How does a small protein get a grip on a surface that is part oily and part polar? Our target, 8-oxo-dGTP diphosphatase from a Nanoarchaeota archaeon, poses that problem where a strand rich in lysine and glutamine runs beside a helix bearing leucines and isoleucine. Any polar group that a binder buries here gives up water and needs a partner in return.

Here is the target: MKRNVALIVLYDDKKRILLQQRTEDASRLPGYIAFFGGGIEKGETPEDAVKRETLEELNYKLINPKIVLTKQQKGKDFDGTKHVFIEKYDQNQQLILNEGRAMIWTHFDEIEHLKIINHDREIIKLLKLILEPSKAKKTSQERQNQQNTSK

And here is our starting binder, a 63-residue miniprotein: MLIFRLTKEQARRFTEELKRLGINWIMAGNEDDDYAYVQVDPKENGMTEEEIREILRRVLAQE

Predicted structure:
């Protein structure tokens, strides 16, 4: 059956994104690090779904999530579409995660050492480029710093 | 791995055709907003680079 999912990537000012770590006894992909999110239900837009899932999984209220990536994937472990949203983490909200899994703030430079499936690694590498401050283009303070090109 | 830098309209048409053909892809925006990057892995899709490029040529020729 084809899956249609909405994924959320909260990011901070320290070049980190929030991911989940599956338990070592998980029935699928034990110990793998993955995105938060879930299936888009009938009648929902991807944005509706990502807001609902983030509140359910993290007790976190998204304000203005931005879609930045769409991935169409047909394979053994996933067949369908991933809609990837970002929002800057609001430190005024407390993250509360259901028992049985962990959340981990992951620095972009550490993903090569983490147990992440290749399809998700591809997404994270693109997110690094999208979130790079030198490519955000528009604050004079950021322009005064070093200019970097994406990979 | 193939990465195509396309106008947003070209990327939309290309990804629609890729989806119709059952081909895996990823599309991302860039900072200039007029272009999108469409990535296709020929090995993942059981195809050659030339087969993917021919699909794009066909899509672009239909303008």
């Amino acid at each position: 059956m084809k899956r249609n999912v909405a994924l959320i990537v909260l990011y901070d000012d320290k070049k980190r994104i929030l991911l989940q770590q599956r338990t070592e006894d998980a029935s699928r992909l034990p110990g793998y690090i993955a995105f938060f999110g879930g299936g888009i239900e009938k009648g929902e837009t991807p944005e509706d779904a990502v807001k609902r899932e983030t509140l359910e999984e993290l007790n976190y209220k998204l304000i203005n999530p931005k879609i930045v990536l769409t991935k169409q994937q047909k394979g053994k472990d996933f067949d369908g579409t991933k809609h990837v949203f970002i929002e800057k983490y609001d430190q005024n909200q407390q993250l509360i995660l259901n028992e049985g899994r962990a959340m981990i703030w992951t620095h972009f430079d550490e993903i090569e050492h983490l147990k992440i499936i290749n399809h998700d690694r591809e997404i994270i590498k693109l997110l690094k480029l999208i979130l790079e401050p030198s490519k955000a283009k528009k604050t004079s303070q950021e322009r005064q710093n070093q200019q970097n090109t994406s990979k | 791995m193939l990465i195509f830098r396309l106008t947003k309209e070209q990327a939309r048409r290309f990804t629609e055709e890729l989806k119709r053909l059952g081909i895996n892809w990823i599309m991302a925006g860039n900072e200039d907003d007029d272009y999108a990057y469409v990535q296709v892995d020929p090995k993942e899709n059981g195809m050659t680079e030339e087969e993917i490029r021919e699909i794009l040529r066909r899509v672009l020729a239909q303008e």

Every structure and outcome I describe is a model's prediction, plausible but untested by experiment. Each trial mutates the best design so far, which I call the template. Mutations always refer to the binder. At the outset, the model cannot place the binder on the target with confidence.

We begin with N30L, which renders the binder more potent in the prediction. A credible complex appears, with the new loop leucine resting against target I130. Trading a polar amide for a hydrocarbon probably gives the binder a hydrophobic foothold on the helix. This becomes the template.

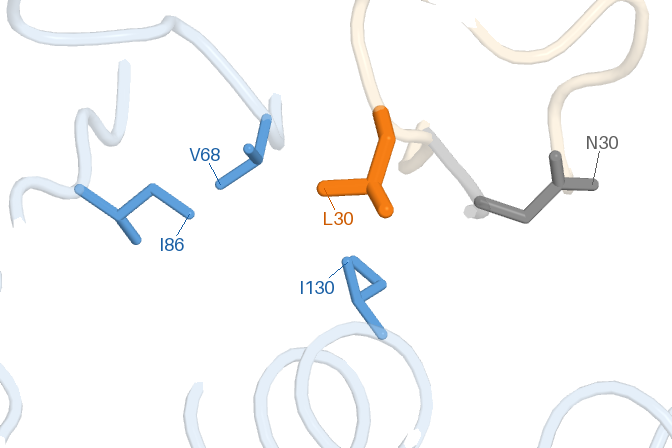
N30L near target V68, I86 and I130, with the old binder laid onto the new pose; old side chains are gray, new ones orange and target residues blue. Dashes in these pictures mark polar contacts in a single prediction; the text counts only contacts that most of the models share.

Next, E31K gives a predicted loss of affinity. In the template, this loop glutamate forms a salt bridge with target K66. Lysine would set positive against positive, which may be why the binder no longer docks convincingly. We keep the glutamate.

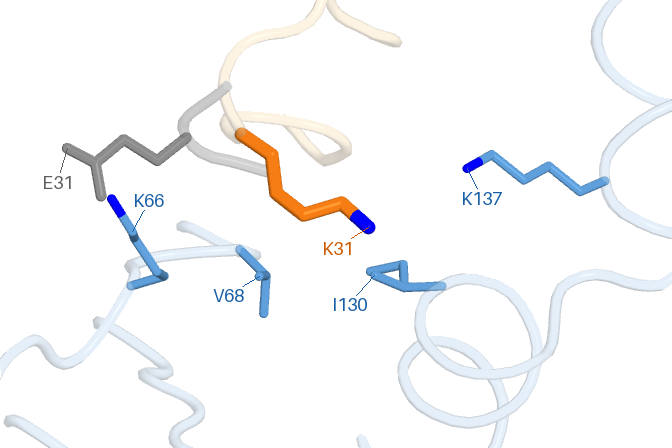
E31K with target K66, V68, I130 and K137.

For W25K with Q39Y, the model reports severely impaired binding. Binder W25, on the second strand, lies against target T70 and Q72 and makes a backbone hydrogen bond with Q72. Binder Q39, on the third strand, touches target L126. The variant has no reliable placement. Losing the broad indole or adding a bulky phenol could each be responsible, and we keep neither.

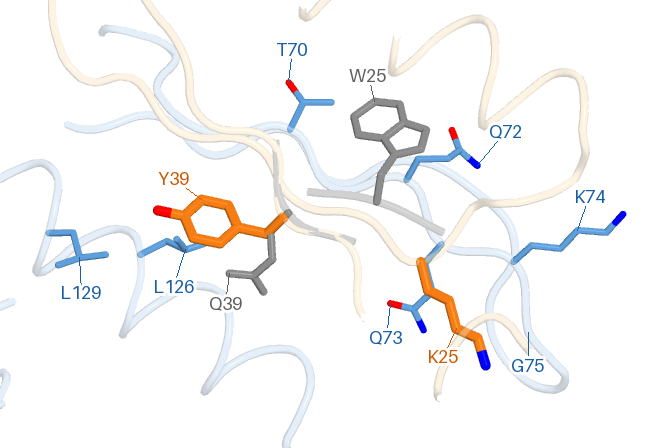
W25K and Q39Y laid onto the earlier pose, with target T70, Q72 and L126.

Carrying N24Y and G29Y, the binder is expected to bind less well than the template. These loop residues flank the second strand: N24 contacts target Q73 and K74 and hydrogen-bonds to the K74 backbone, while G29 pairs with the backbone of target V68. With two tyrosines, docking becomes uncertain, perhaps through crowding at either end. The template stands.

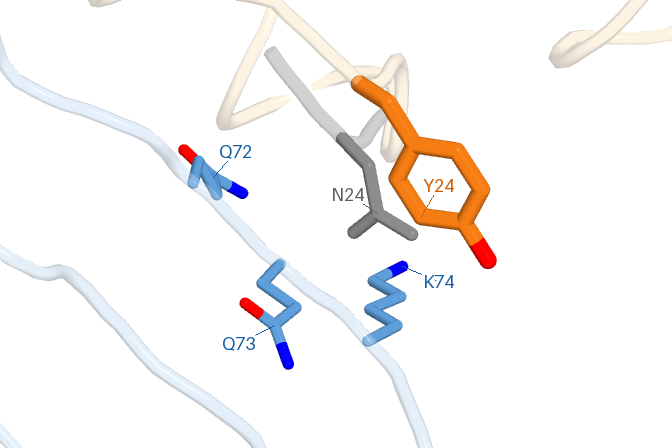
N24Y with target Q72, Q73 and K74.

N24S makes the binder much more potent, according to the model. Serine retains the hydrogen bond to the target's K74 backbone and the contact with Q73, but gives up packing against K74. Binder K19 and I26 also lose contacts, with target Q72 and E122 respectively. These losses hardly explain the gain, though a shorter side chain may make the same bond with less strain. We adopt it.

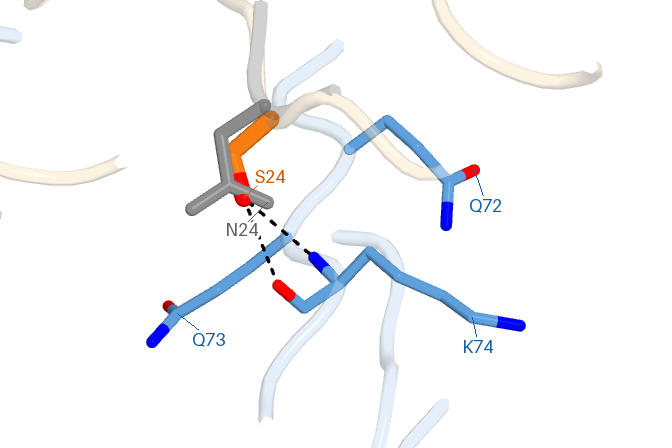
N24S with target Q72, Q73 and K74.

With Q39I, predicted affinity falls. Isoleucine touches target L126 just as glutamine does, but the binder repositions, losing its salt bridge from E31 to target K66 and the contact of its Y37 with target I130. An oily neighbour evidently does not guarantee a welcome for an oily residue. Glutamine stays.

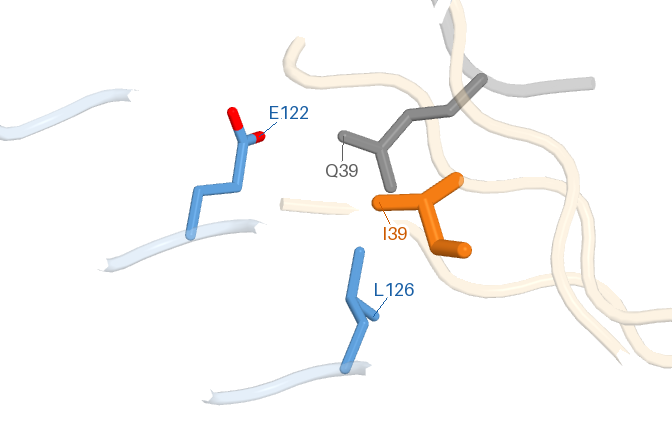
Q39I with target E122 and L126.

For K19S with M27R, the model returns improved binding. On the first helix, K19 only grazes target Q72, whereas serine hydrogen-bonds to it. On the second strand, arginine preserves methionine's backbone bond with target T70, and the binder settles a little differently. The new hydrogen bond is an appealing explanation, but we cannot separate the two mutations. Both enter the template.

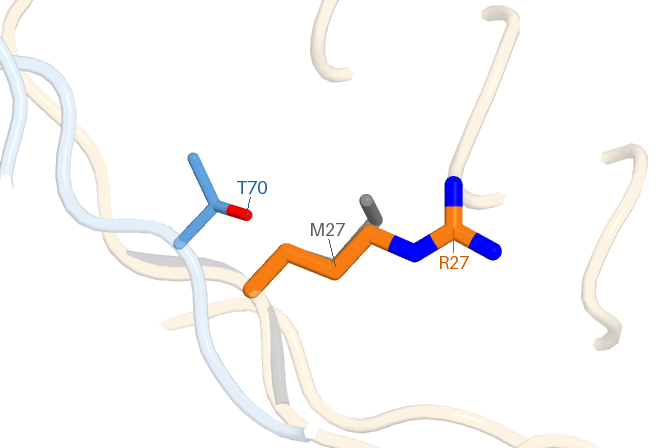
M27R beside target T70, with the old binder laid onto the new pose.

Carrying S24D and R27L, the binder is predicted to be greatly weakened. The hydrogen bonds to the backbones of target K74 and T70 both survive, yet the binder moves and its Y37 leaves target I130. So preserving local bonds need not preserve the fit elsewhere. We discard the pair.

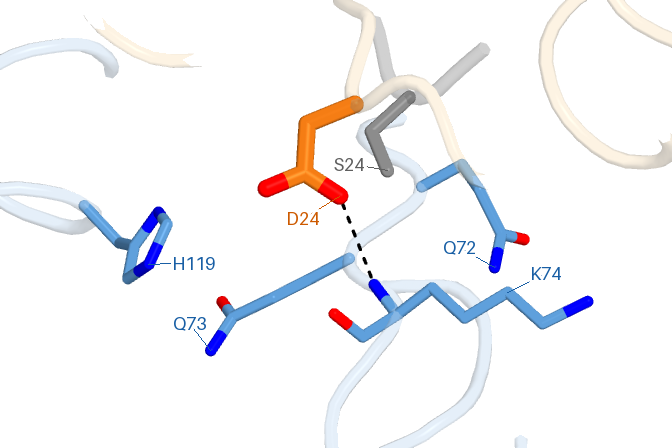
S24D with target Q72, Q73, K74 and H119.

E16G together with E31P renders the binder more potent in the model. Helix position 16 has no lasting contact with the target either way. Proline 31 replaces the salt bridge to target K66 with packing against that lysine, and binder S24 regains contact with target Q73. The salt bridge, then, is dispensable in this setting. Proline may stiffen the loop, though glycine could also contribute. Both are carried forward.

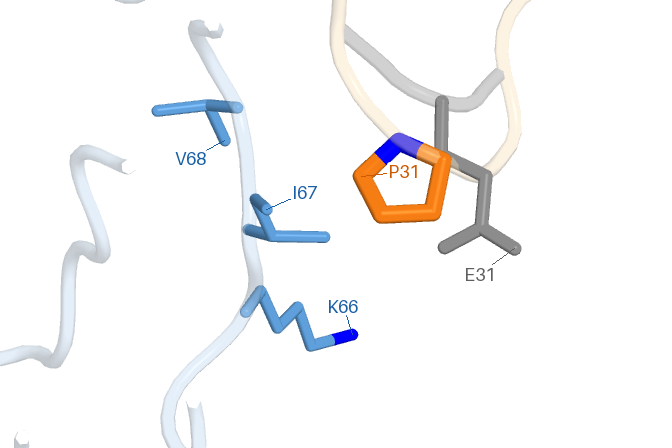
E31P with target K66, I67 and V68.

L6N with S24D brings a predicted drop in affinity. On the first strand, position 6 loses a marginal contact with target N148. Aspartate 24 keeps serine's interactions and adds packing against target K74, but binder E44 loses its hydrogen bond to target Q73. Both aspartate variants fare worse, hinting at a preference for neutral serine, although each has a second mutation. The template is unchanged.

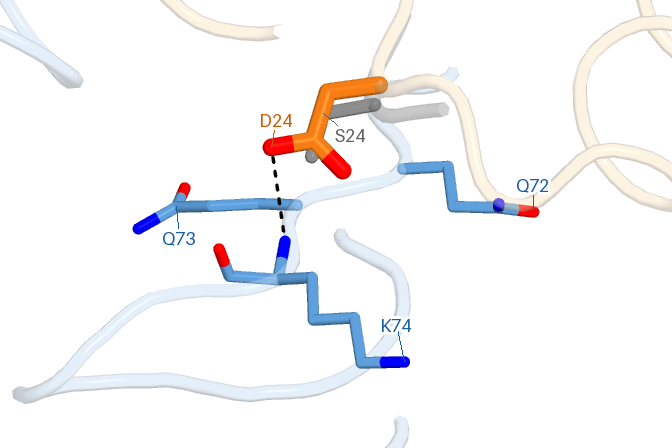
S24D with target Q72, Q73 and K74.

For R57Y, modelled binding is essentially unaltered. This arginine, on the second helix, touches target K151, placing like charges together. Tyrosine removes both the repulsion and the contact. Perhaps they cancel, or perhaps the target's very tip matters little. We retain arginine.

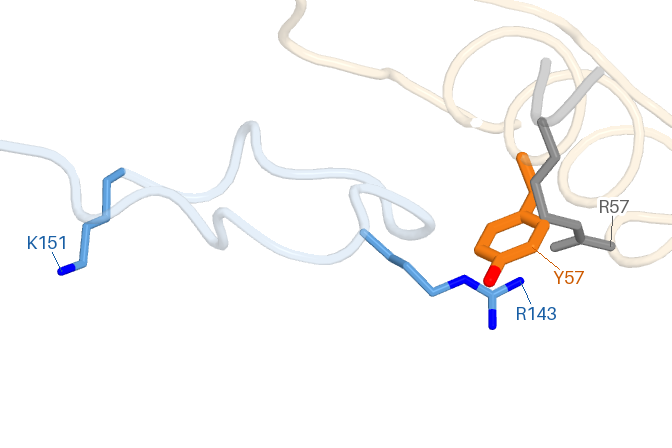
R57Y with target R143 and K151.

Carrying I3S and L56Y, the binder is expected to bind far more weakly. On the first strand, I3 brushes target L126 and L129, while serine brushes Q147 and N148 instead. Helix position 56 skims target N148 before and after, and binder S19 loses its bond to target Q72. Such light contacts explain little, so I suspect disturbed packing within the binder. Neither mutation stays.

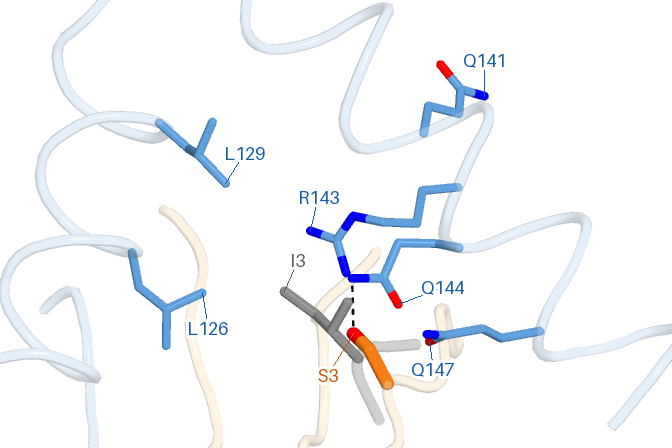
I3S with target L126, L129 and Q147 among the surrounding residues.

M1P with Q10L makes the binder more potent by prediction. The terminal methionine's faint contact with target E122 disappears, and helix position 10 has no persistent target contact as either residue. The interface offers no clear explanation, although leucine generally suits helices. This is our new template.

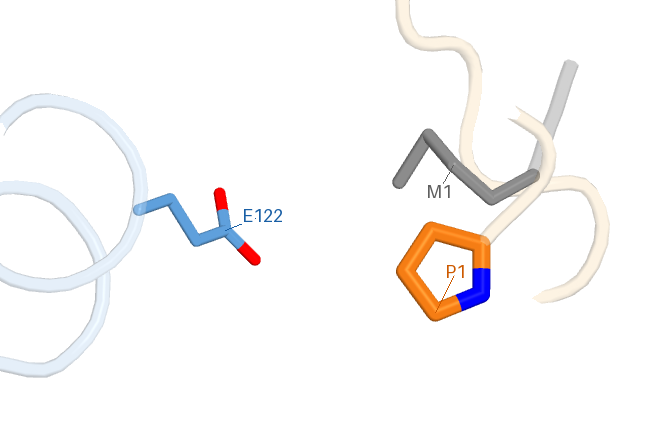
M1P with target E122.

W25Q with L30K gives a large predicted loss. The tryptophan lies across target T70 and Q72, hydrogen-bonding to Q72 as well as pairing with its backbone, and the leucine covers target I130. With polar replacements at both positions, the model finds no dependable complex. That fits a role for them as hydrophobic anchors, without telling us which matters more. We keep the originals.

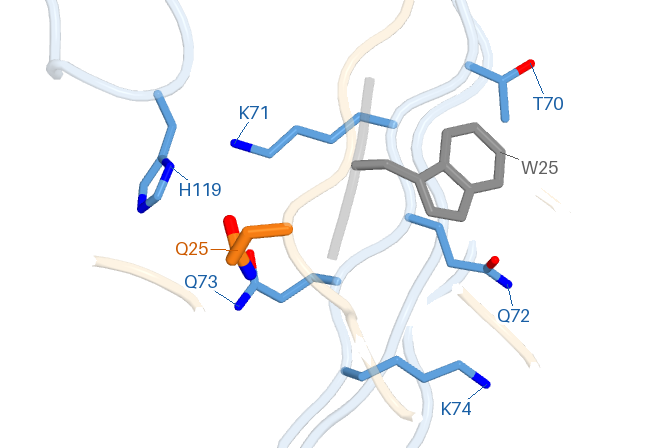
W25Q laid onto the earlier pose, with target T70, K71, Q72, Q73, K74 and H119.

For R27I with P31Y, computed binding is badly impaired. Isoleucine keeps the backbone bond to target T70 and adds packing there, while tyrosine abandons proline's contact with target K66 and only skims I130. The binder shifts, and its S19, W25 and Y37 lose interactions with target Q72, T70 and L129 respectively. One local gain seems to come at the expense of the wider fit. We drop both.

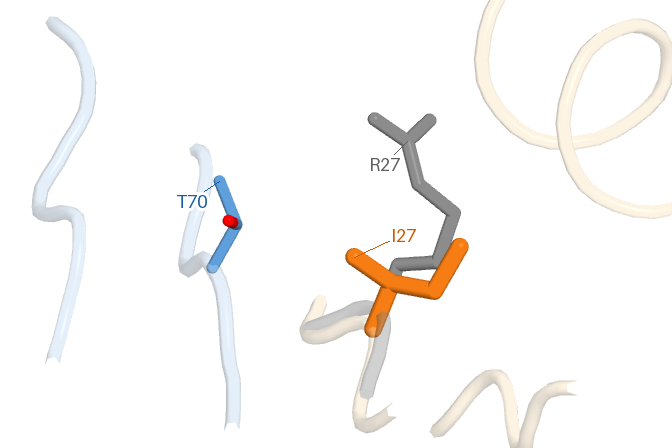
R27I beside target T70, with the old binder laid onto the new pose.

Carrying I26L alone, the binder is predicted to be far weaker than the template. Both isomers, midway along the second strand, touch target L69, K71 and L126. With leucine, however, binder Y37 and Q39 lose their contacts with target I130 and L126. Isoleucine branches next to the backbone, which suits strands and may seat the binder's sheet more snugly against the target's helix. Isoleucine stays.

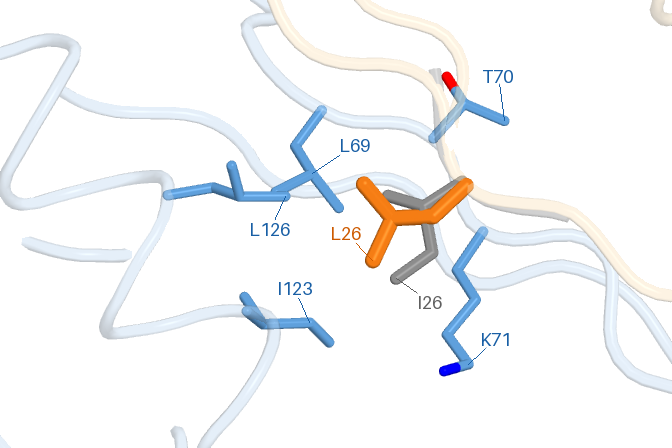
I26L with target L69, K71 and L126, with the old binder laid onto the new pose.

The best design overall is therefore the template reached with M1P and Q10L, which also carries E16G, K19S, N24S, M27R, N30L and E31P. It docks with confidence and is predicted to bind far better than the start.

Its sequence is: PLIFRLTKELARRFTGELSRLGISWIRAGLPDDDYAYVQVDPKENGMTEEEIREILRRVLAQE

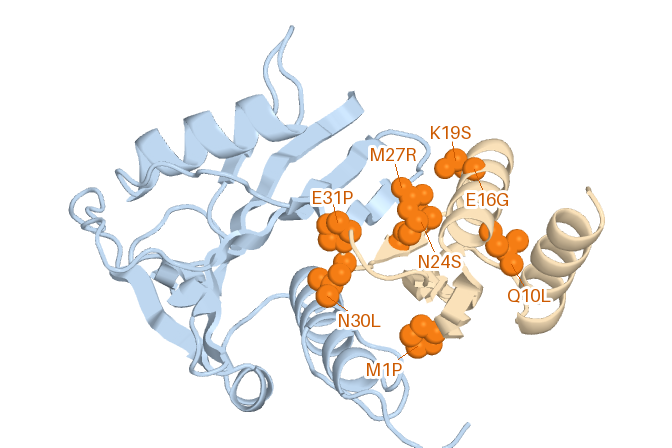
The final complex, with the target pale blue, the binder pale orange and side chains that differ from the start as orange spheres.

So what does this target want? The predictions favor pairing strand with strand, through backbone bonds from binder W25, R27 and G29 to target Q72, T70 and V68. Alongside, they favor a fitted hydrophobic surface: a broad aromatic at 25, isoleucine specifically at 26, A28 against target L69 and I130, leucine at 30, and Y37 against target L129 and I130. At the margins they favor small, neutral hydrogen-bonding residues, clearly serine at 24 and possibly at 19, with glutamine at 39 and a compact proline at 31. Binder D41 remains near target E122, a like-charge pairing left untested.

The predictions argue against lysine at 31 facing target K66, isoleucine at 39 and leucine at 26. Less certainly, because these mutations come in pairs, they discourage polar replacements at 25 and 30, aspartate at 24, branched hydrocarbons at 27, and tyrosines in the loops flanking the paired strand. Above all, they favor side chains that let the binder meet the target's strand and helix at the same time.